The target was a DUF4325 domain-containing protein from Vibrionaceae, possibly a single domain of it.

Target sequence: MIMKTKIAINKSDLASRRTASVERKALEEAILFGDAVEVDLESVNSISESYSDELFGVLVAKHGLDAFVKQVTILNAKESILRSIAKVIQRREIERKKPFETAENVAMA

Starting minibinder sequence: MSEKKKKKGSVNSLGVLIEVILEEEPDPEEKEYIEEMMEELIEVLEEKIKEADEEAAKILRELIEALKEKIKELKKQ

Structure prediction before any mutation:
Amino acid sequence: MIMKTKIAINKSDLASRRTASVERKALEEAILFGDAVEVDLESVNSISESYSDELFGVLVAKHGLDAFVKQVTILNAKESILRSIAKVIQRREIERKKPFETAENVAMA
Amino acid sequence: MSEKKKKKGSVNSLGVLIEVILEEEPDPEEKEYIEEMMEELIEVLEEKIKEADEEAAKILRELIEALKEKIKELKKQ
């Protein structure tokens, strides 16, 4: 009974946090409803850390890495892109599990 | 020890994500959180195996084994 959503990011170079935030909202909706989402990164040749964090890192910070891995599938991505994403989501997951990580850690999960 | 390329498609992407996690050496203070993270990942991968075809299931089992070995290594410290 799980709906699947497919999102293709048709930009070669992903750098804008604002654009990443828009894309993230679609993924977040799927996670909140328990739906599977596929993100097609075939067109992507580069991704900034800020874009990767805004699109994927924030999802992990809010929902957890287990929910992310369960519901989000990344397709057709170059290995370098995947490694960038992995570093960001791992950092966010560890931060989420710690009691606090920064002086600004007032947003409790 | 891993010498071959990742598999294609969704399982290959997940494999690379897990491999990056396995390559990180945690700070001592982070070790318990990383162990917990890996245990949760194993549970998710076991659920994915139930829906996977034989080729995907084989890869998922390899990832689970790698996670288990890393957890053992961390606990020895």

All structures and effects described here came from computational prediction, and none was measured.

The first mutant carried the swap G15R, at a glycine in the binder's first helix that made no steady contact with the target. It was predicted to boost binding and became the template, the design on which further swaps were made. The arginine found no steady partner either, although binder Y33 gained contact with target P99. Replacing a flexible glycine may have stabilized the helix.

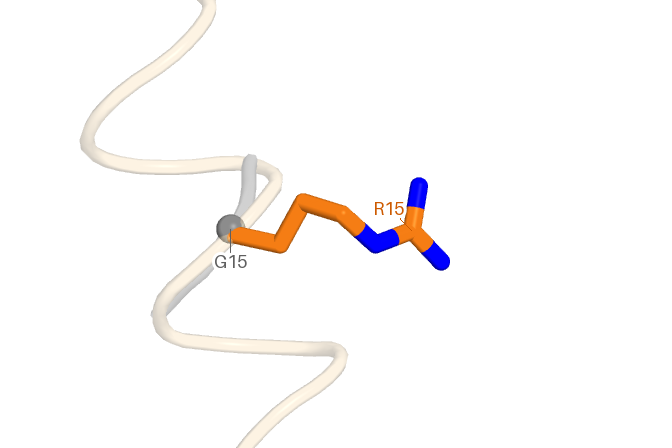
G15R, with old side chains in gray, new ones in orange and target residues in blue, though none lies close enough to be drawn here. In every panel, a dashed line is a polar contact in that particular model; the text goes by what most predictions agree on, which may be fewer bonds.

I21Q+E30L+K48D altered binder residues that had lain against target Q90, paired with target K98 beside I94, and hydrogen-bonded to the backbone of target V69, respectively. Computed binding went down sharply. The complex could not be placed with confidence, so neither new contacts nor a culprit could be identified.

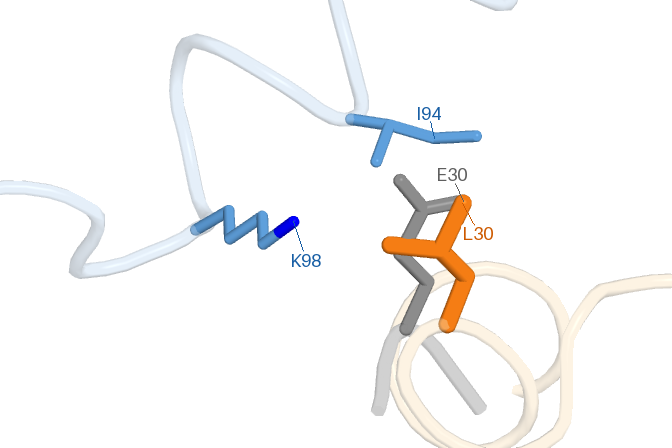
E30L with target I94 and K98.

In E23L+E30R, both swaps replaced glutamates that formed salt bridges, with target R83 and K98 respectively. The pair was expected to hurt badly. L23 made no steady contact, and R30 kept only the packing on target I94. Removing acids that faced basic residues was the likely cost, though their shares could not be separated.

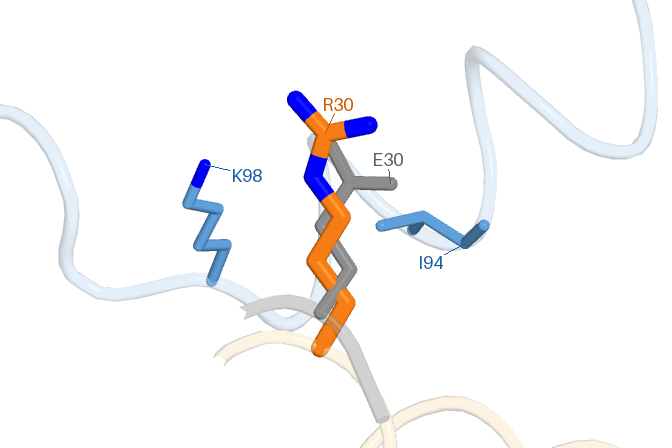
E30R with target I94 and K98.

S13Y+V16Y+M37F enlarged three side chains. Binder S13 had hydrogen-bonded to the backbone of target I74 and, like V16, touched target L82, while M37 lay against target L65, Q90 and E93. The mutant was predicted to diminish binding greatly. Y13 bonded to the backbone of target V72 instead, Y16 reached target E79, and F37 kept the methionine's partners. Binder E24 and E30 lost some packing, suggesting that the rings disturbed the fit.

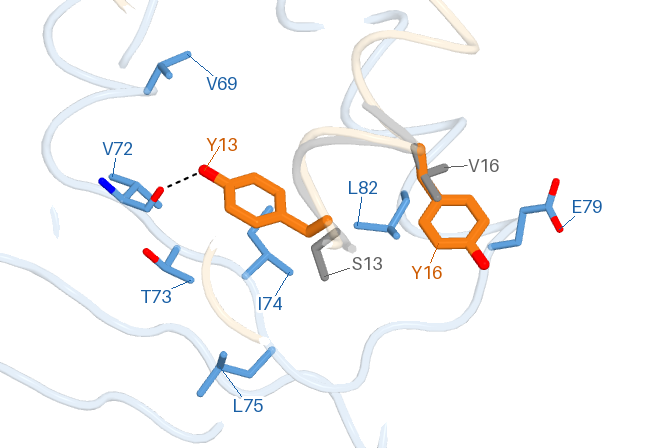
S13Y and V16Y with nearby target residues, including V72, I74, E79 and L82.

I21K+Y33I changed the isoleucine resting on target Q90 and the tyrosine lying along target K97, K98 and P99. Computed binding fell steeply, and no reliable arrangement of the complex emerged. Lost nonpolar packing at either position was a plausible but unconfirmed cause.

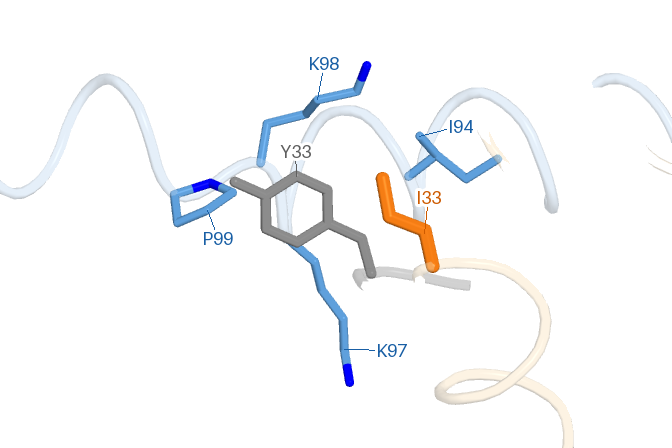
Y33I with target I94, K97, K98 and P99.

K68R exchanged a lysine in the binder's third helix that had no steady target contact. Predicted binding stayed about level, and the swap was not kept. The arginine preserved the charge and likewise found no partner.

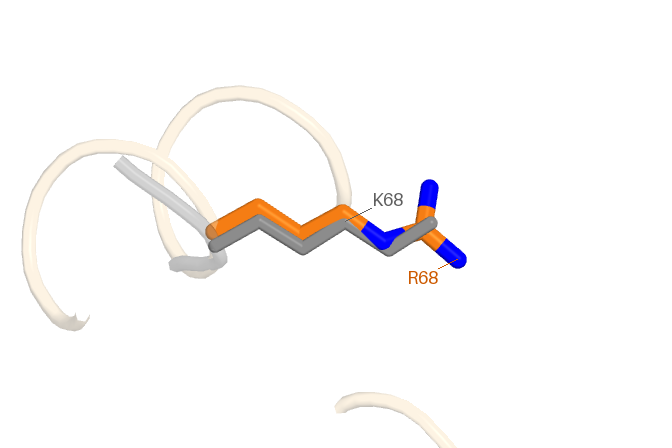
K68R, with no target residue close enough to be drawn.

Next came K6R+S13Q+A66K. Binder K6 had paired with target E38 while sitting near the target's own K6, S13 had bonded to the backbone of target I74, and A66 had no steady contact. Computed binding went up, and this mutant became the template. R6 packed on target E38 and T73, K66 stayed free, and binder R15 gained a salt bridge to target E79. Q13 bonded to the backbones of both V72 and I74 in the target's strand. An amide can donate and accept hydrogen bonds, which probably suited this site, but no swap was tested alone.

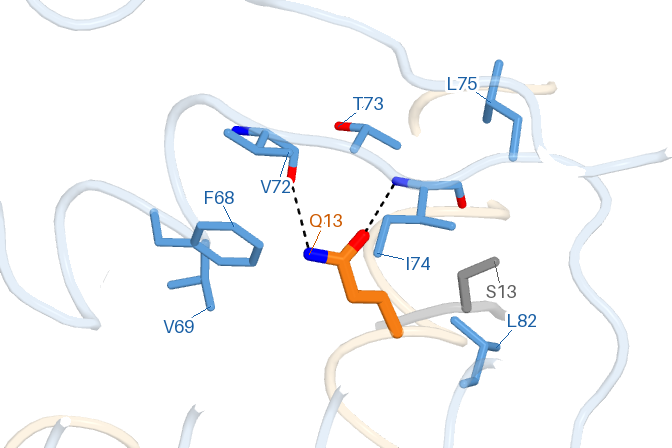
S13Q with nearby target residues, including V72, T73, I74 and L82.

G9A+K48F changed a glycine that grazed target T73, I74 and L75 and a lysine that by then only brushed target V69. The combination was expected to help and was adopted as the template. A9 remained in light contact, F48 packed on target K70, and binder S10 gained a hydrogen bond to target T73. Alanine may have firmed the helix, and the ring may have covered the lysine's nonpolar stem.

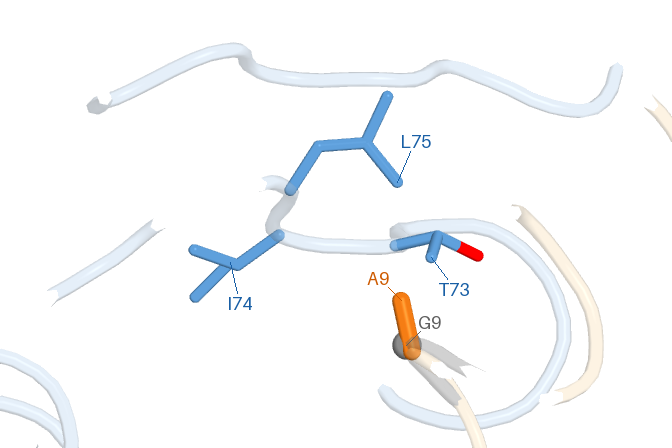
G9A with target T73, I74 and L75.

A9L+E30K+F48M revisited both positions and also replaced the glutamate now bridging target R91 and K98. It was predicted to diminish binding severely. L9 and K30 had no steady contacts, M48 only skimmed target V69, and binder K5 and S10 lost their hydrogen bonds to target N76 and T73. Leucine may have been too large beside the strand, and lysine was a poor match for basic neighbors.

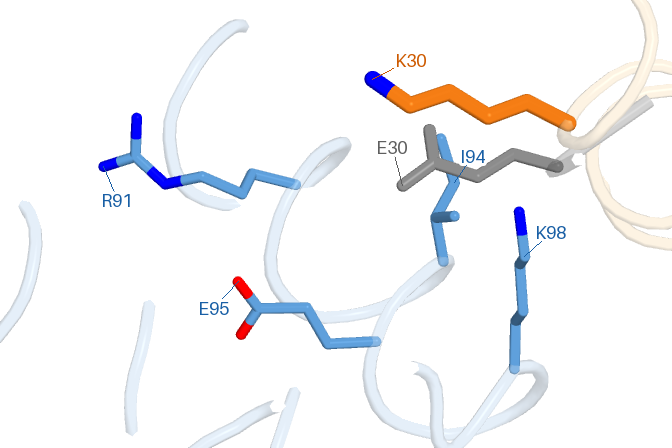
E30K with target R91, I94, E95 and K98.

S10V+M37F replaced the serine bonded to target T73 and the methionine nestled among target L65, Q90, E93 and I94. Computed binding went down. V10 touched T73 but could not supply the side-chain hydrogen bond. F37 traded target I94 for K97, and binder E36 lost its salt bridge to that lysine. A rigid ring perhaps fitted less well than flexible methionine.

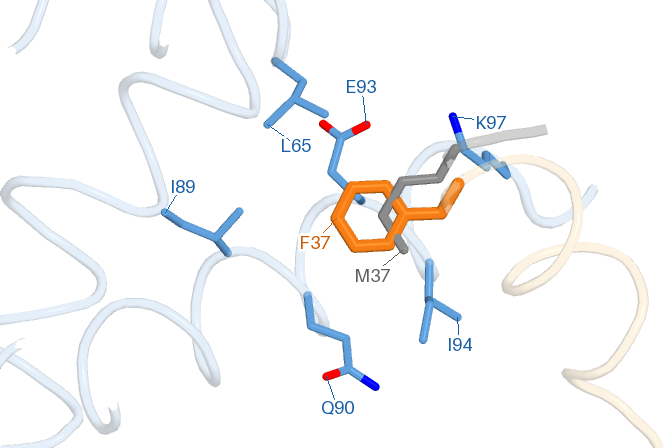
M37F with target L65, I89, Q90, E93, I94 and K97.

In E36Q+L41R, the glutamate had paired with target K97 and the leucine had rested on target L65. The mutant was expected to hurt. Q36 hardly reached K97, while R41 kept L65 and added a salt bridge to target D66. Binder M37 lost contact with L65, so the new bridge apparently did not repay the lost charge pair and disturbed packing.

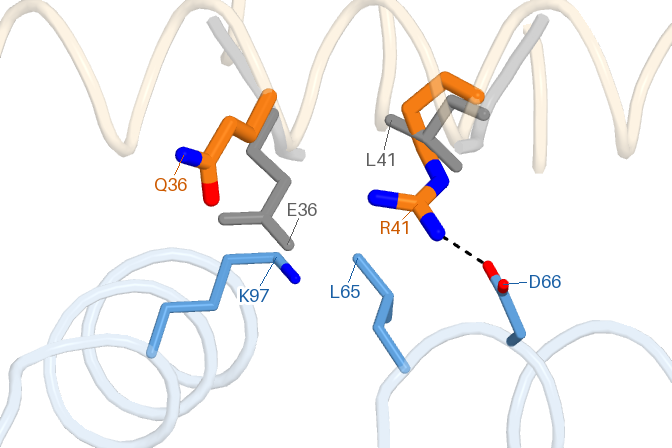
L41R and E36Q with target L65, D66 and K97.

R6Q+Q13K changed the arginine lying on target E38 and T73 and the glutamine bonded to the backbone of target V72 and I74. Computed binding dropped a long way. Q6 hydrogen-bonded to target K4 but left E38, and K13 bonded to the backbone of target V69 and V72, abandoning I74. Lysine can only donate hydrogen bonds, so it probably could not reproduce the amide's hold on the strand.

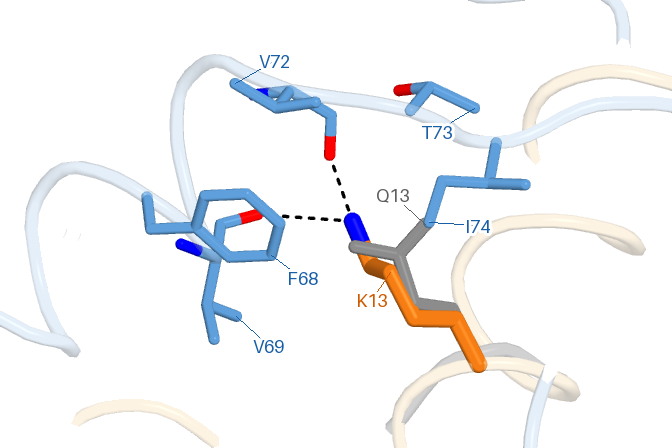
Q13K with target F68, V69, V72, T73 and I74.

K5E+E24N replaced a lysine hydrogen-bonded to target N76 and a loop glutamate at the fringe of target K87 and Q90. Predicted binding was essentially unchanged, and the template stayed. E5 lost its partner, whereas N24 bonded to target Q90 and binder E3 paired with target K4. These peripheral changes either offset each other or mattered little.

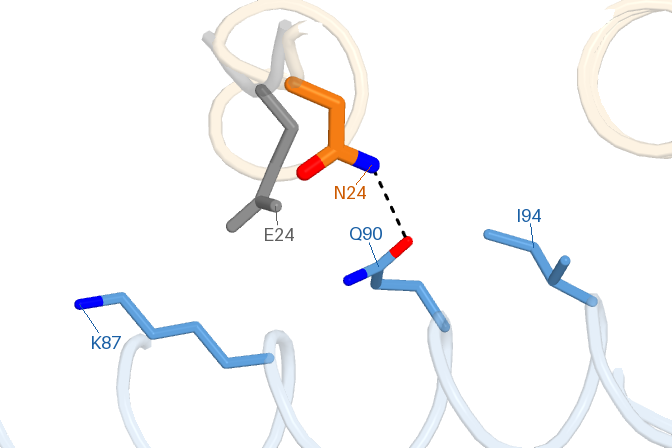
E24N with target K87, Q90 and I94.

L17V shortened a side chain packed against target L65, A86 and I89. It was expected to make little difference and was not carried forward. Valine kept only faint contact with A86 and I89, and the contacts did not explain why the loss was tolerated.

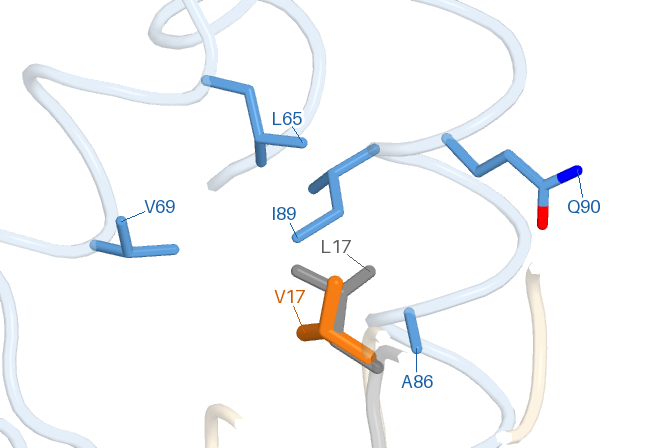
L17V with target L65, V69, A86, I89 and Q90.

E19P+M37Q altered a glutamate near the like-charged target E79 and the methionine lying between target L65 and I94. It was predicted to diminish binding. P19 had no steady contact, and Q37 hydrogen-bonded to target Q90 but lost I94. Proline may have distorted the first helix, or glutamine may have been too polar for its surroundings.

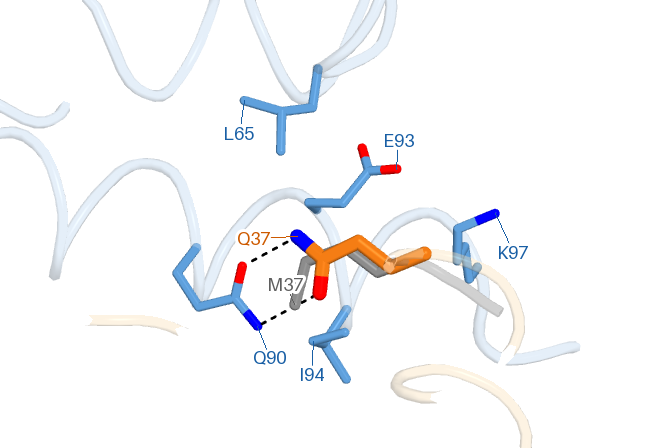
M37Q with target L65, Q90, E93, I94 and K97.

Y33H+L41P swapped the tyrosine spanning target K97, K98 and P99 and the leucine on target L65. Computed binding went down heavily. H33 reached only K97, P41 had no steady contact, and binder E30 and E36 lost packing as well. A smaller ring and a proline within the second helix could each have loosened this face.

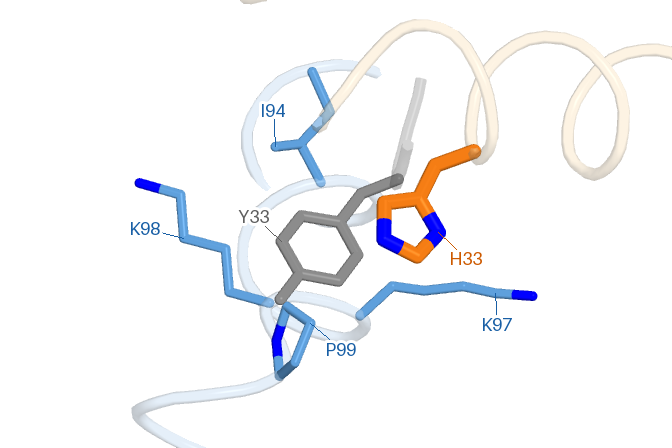
Y33H with target I94, K97, K98 and P99.

E3K reversed a charge near the binder's N-terminus, where the glutamate had no steady partner. Computed binding held about steady, and the template was retained. The lysine found no partner either, consistent with a position outside the interface.

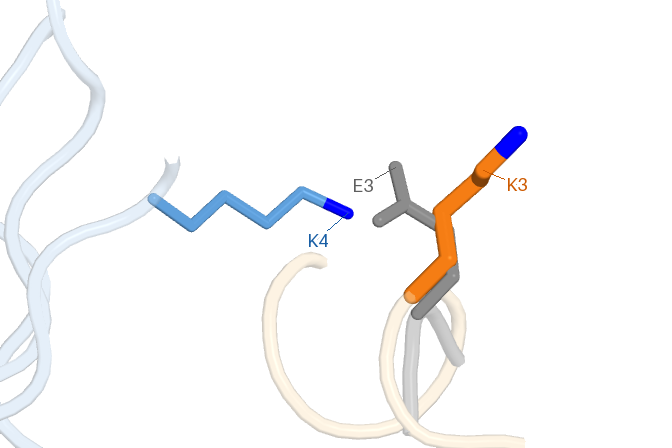
E3K with target K4.

The best design overall was the template carrying K6R+G9A+S13Q+G15R+K48F+A66K. It was predicted to bind far better than the starting design, with a confidently modelled interface.

Final sequence: MSEKKRKKASVNQLRVLIEVILEEEPDPEEKEYIEEMMEELIEVLEEFIKEADEEAAKILRELIEKLKEKIKELKKQ

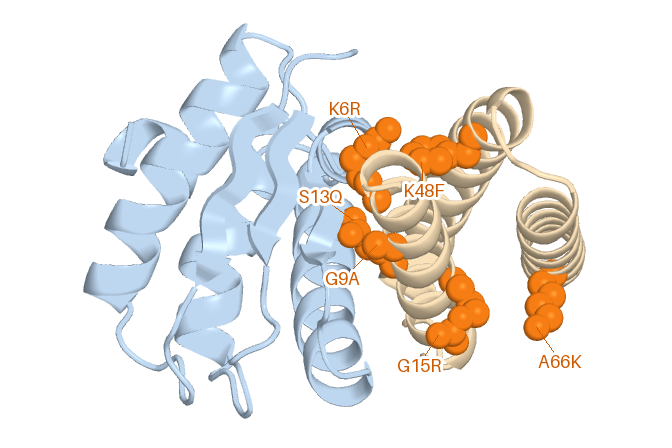
The final complex, with the target in pale blue, the binder in pale orange and the side chains that differ from the start as orange spheres.

The predictions favored a binder that met this target with two helices, although most preferences were inferred from combined swaps. Along the first helix, they favored R6 against target E38 and T73, a small residue at position 9, a hydroxyl at 10 for target T73, and an amide at 13 for the backbone of target V72 and I74. Binder R15 and E23 complemented target E79 and R83. Nonpolar V16, L17, V20 and I21 covered the target helix from L82 to Q90, with valine tolerated at 17.

Along the second helix, the predictions favored acids at 30 and 36 for target R91, K98 and K97, and a large aromatic at 33 across target K97 to P99. They also favored methionine at 37 and leucine at 41 against target L65, and phenylalanine at 48 on target K70. Changes at binder positions 3, 5, 24 and 68 made little computed difference. The predictions argued against removing the acids facing the target's basic residues, placing tyrosine or lysine at 13, putting phenylalanine or glutamine at 37, and introducing proline into either binding helix.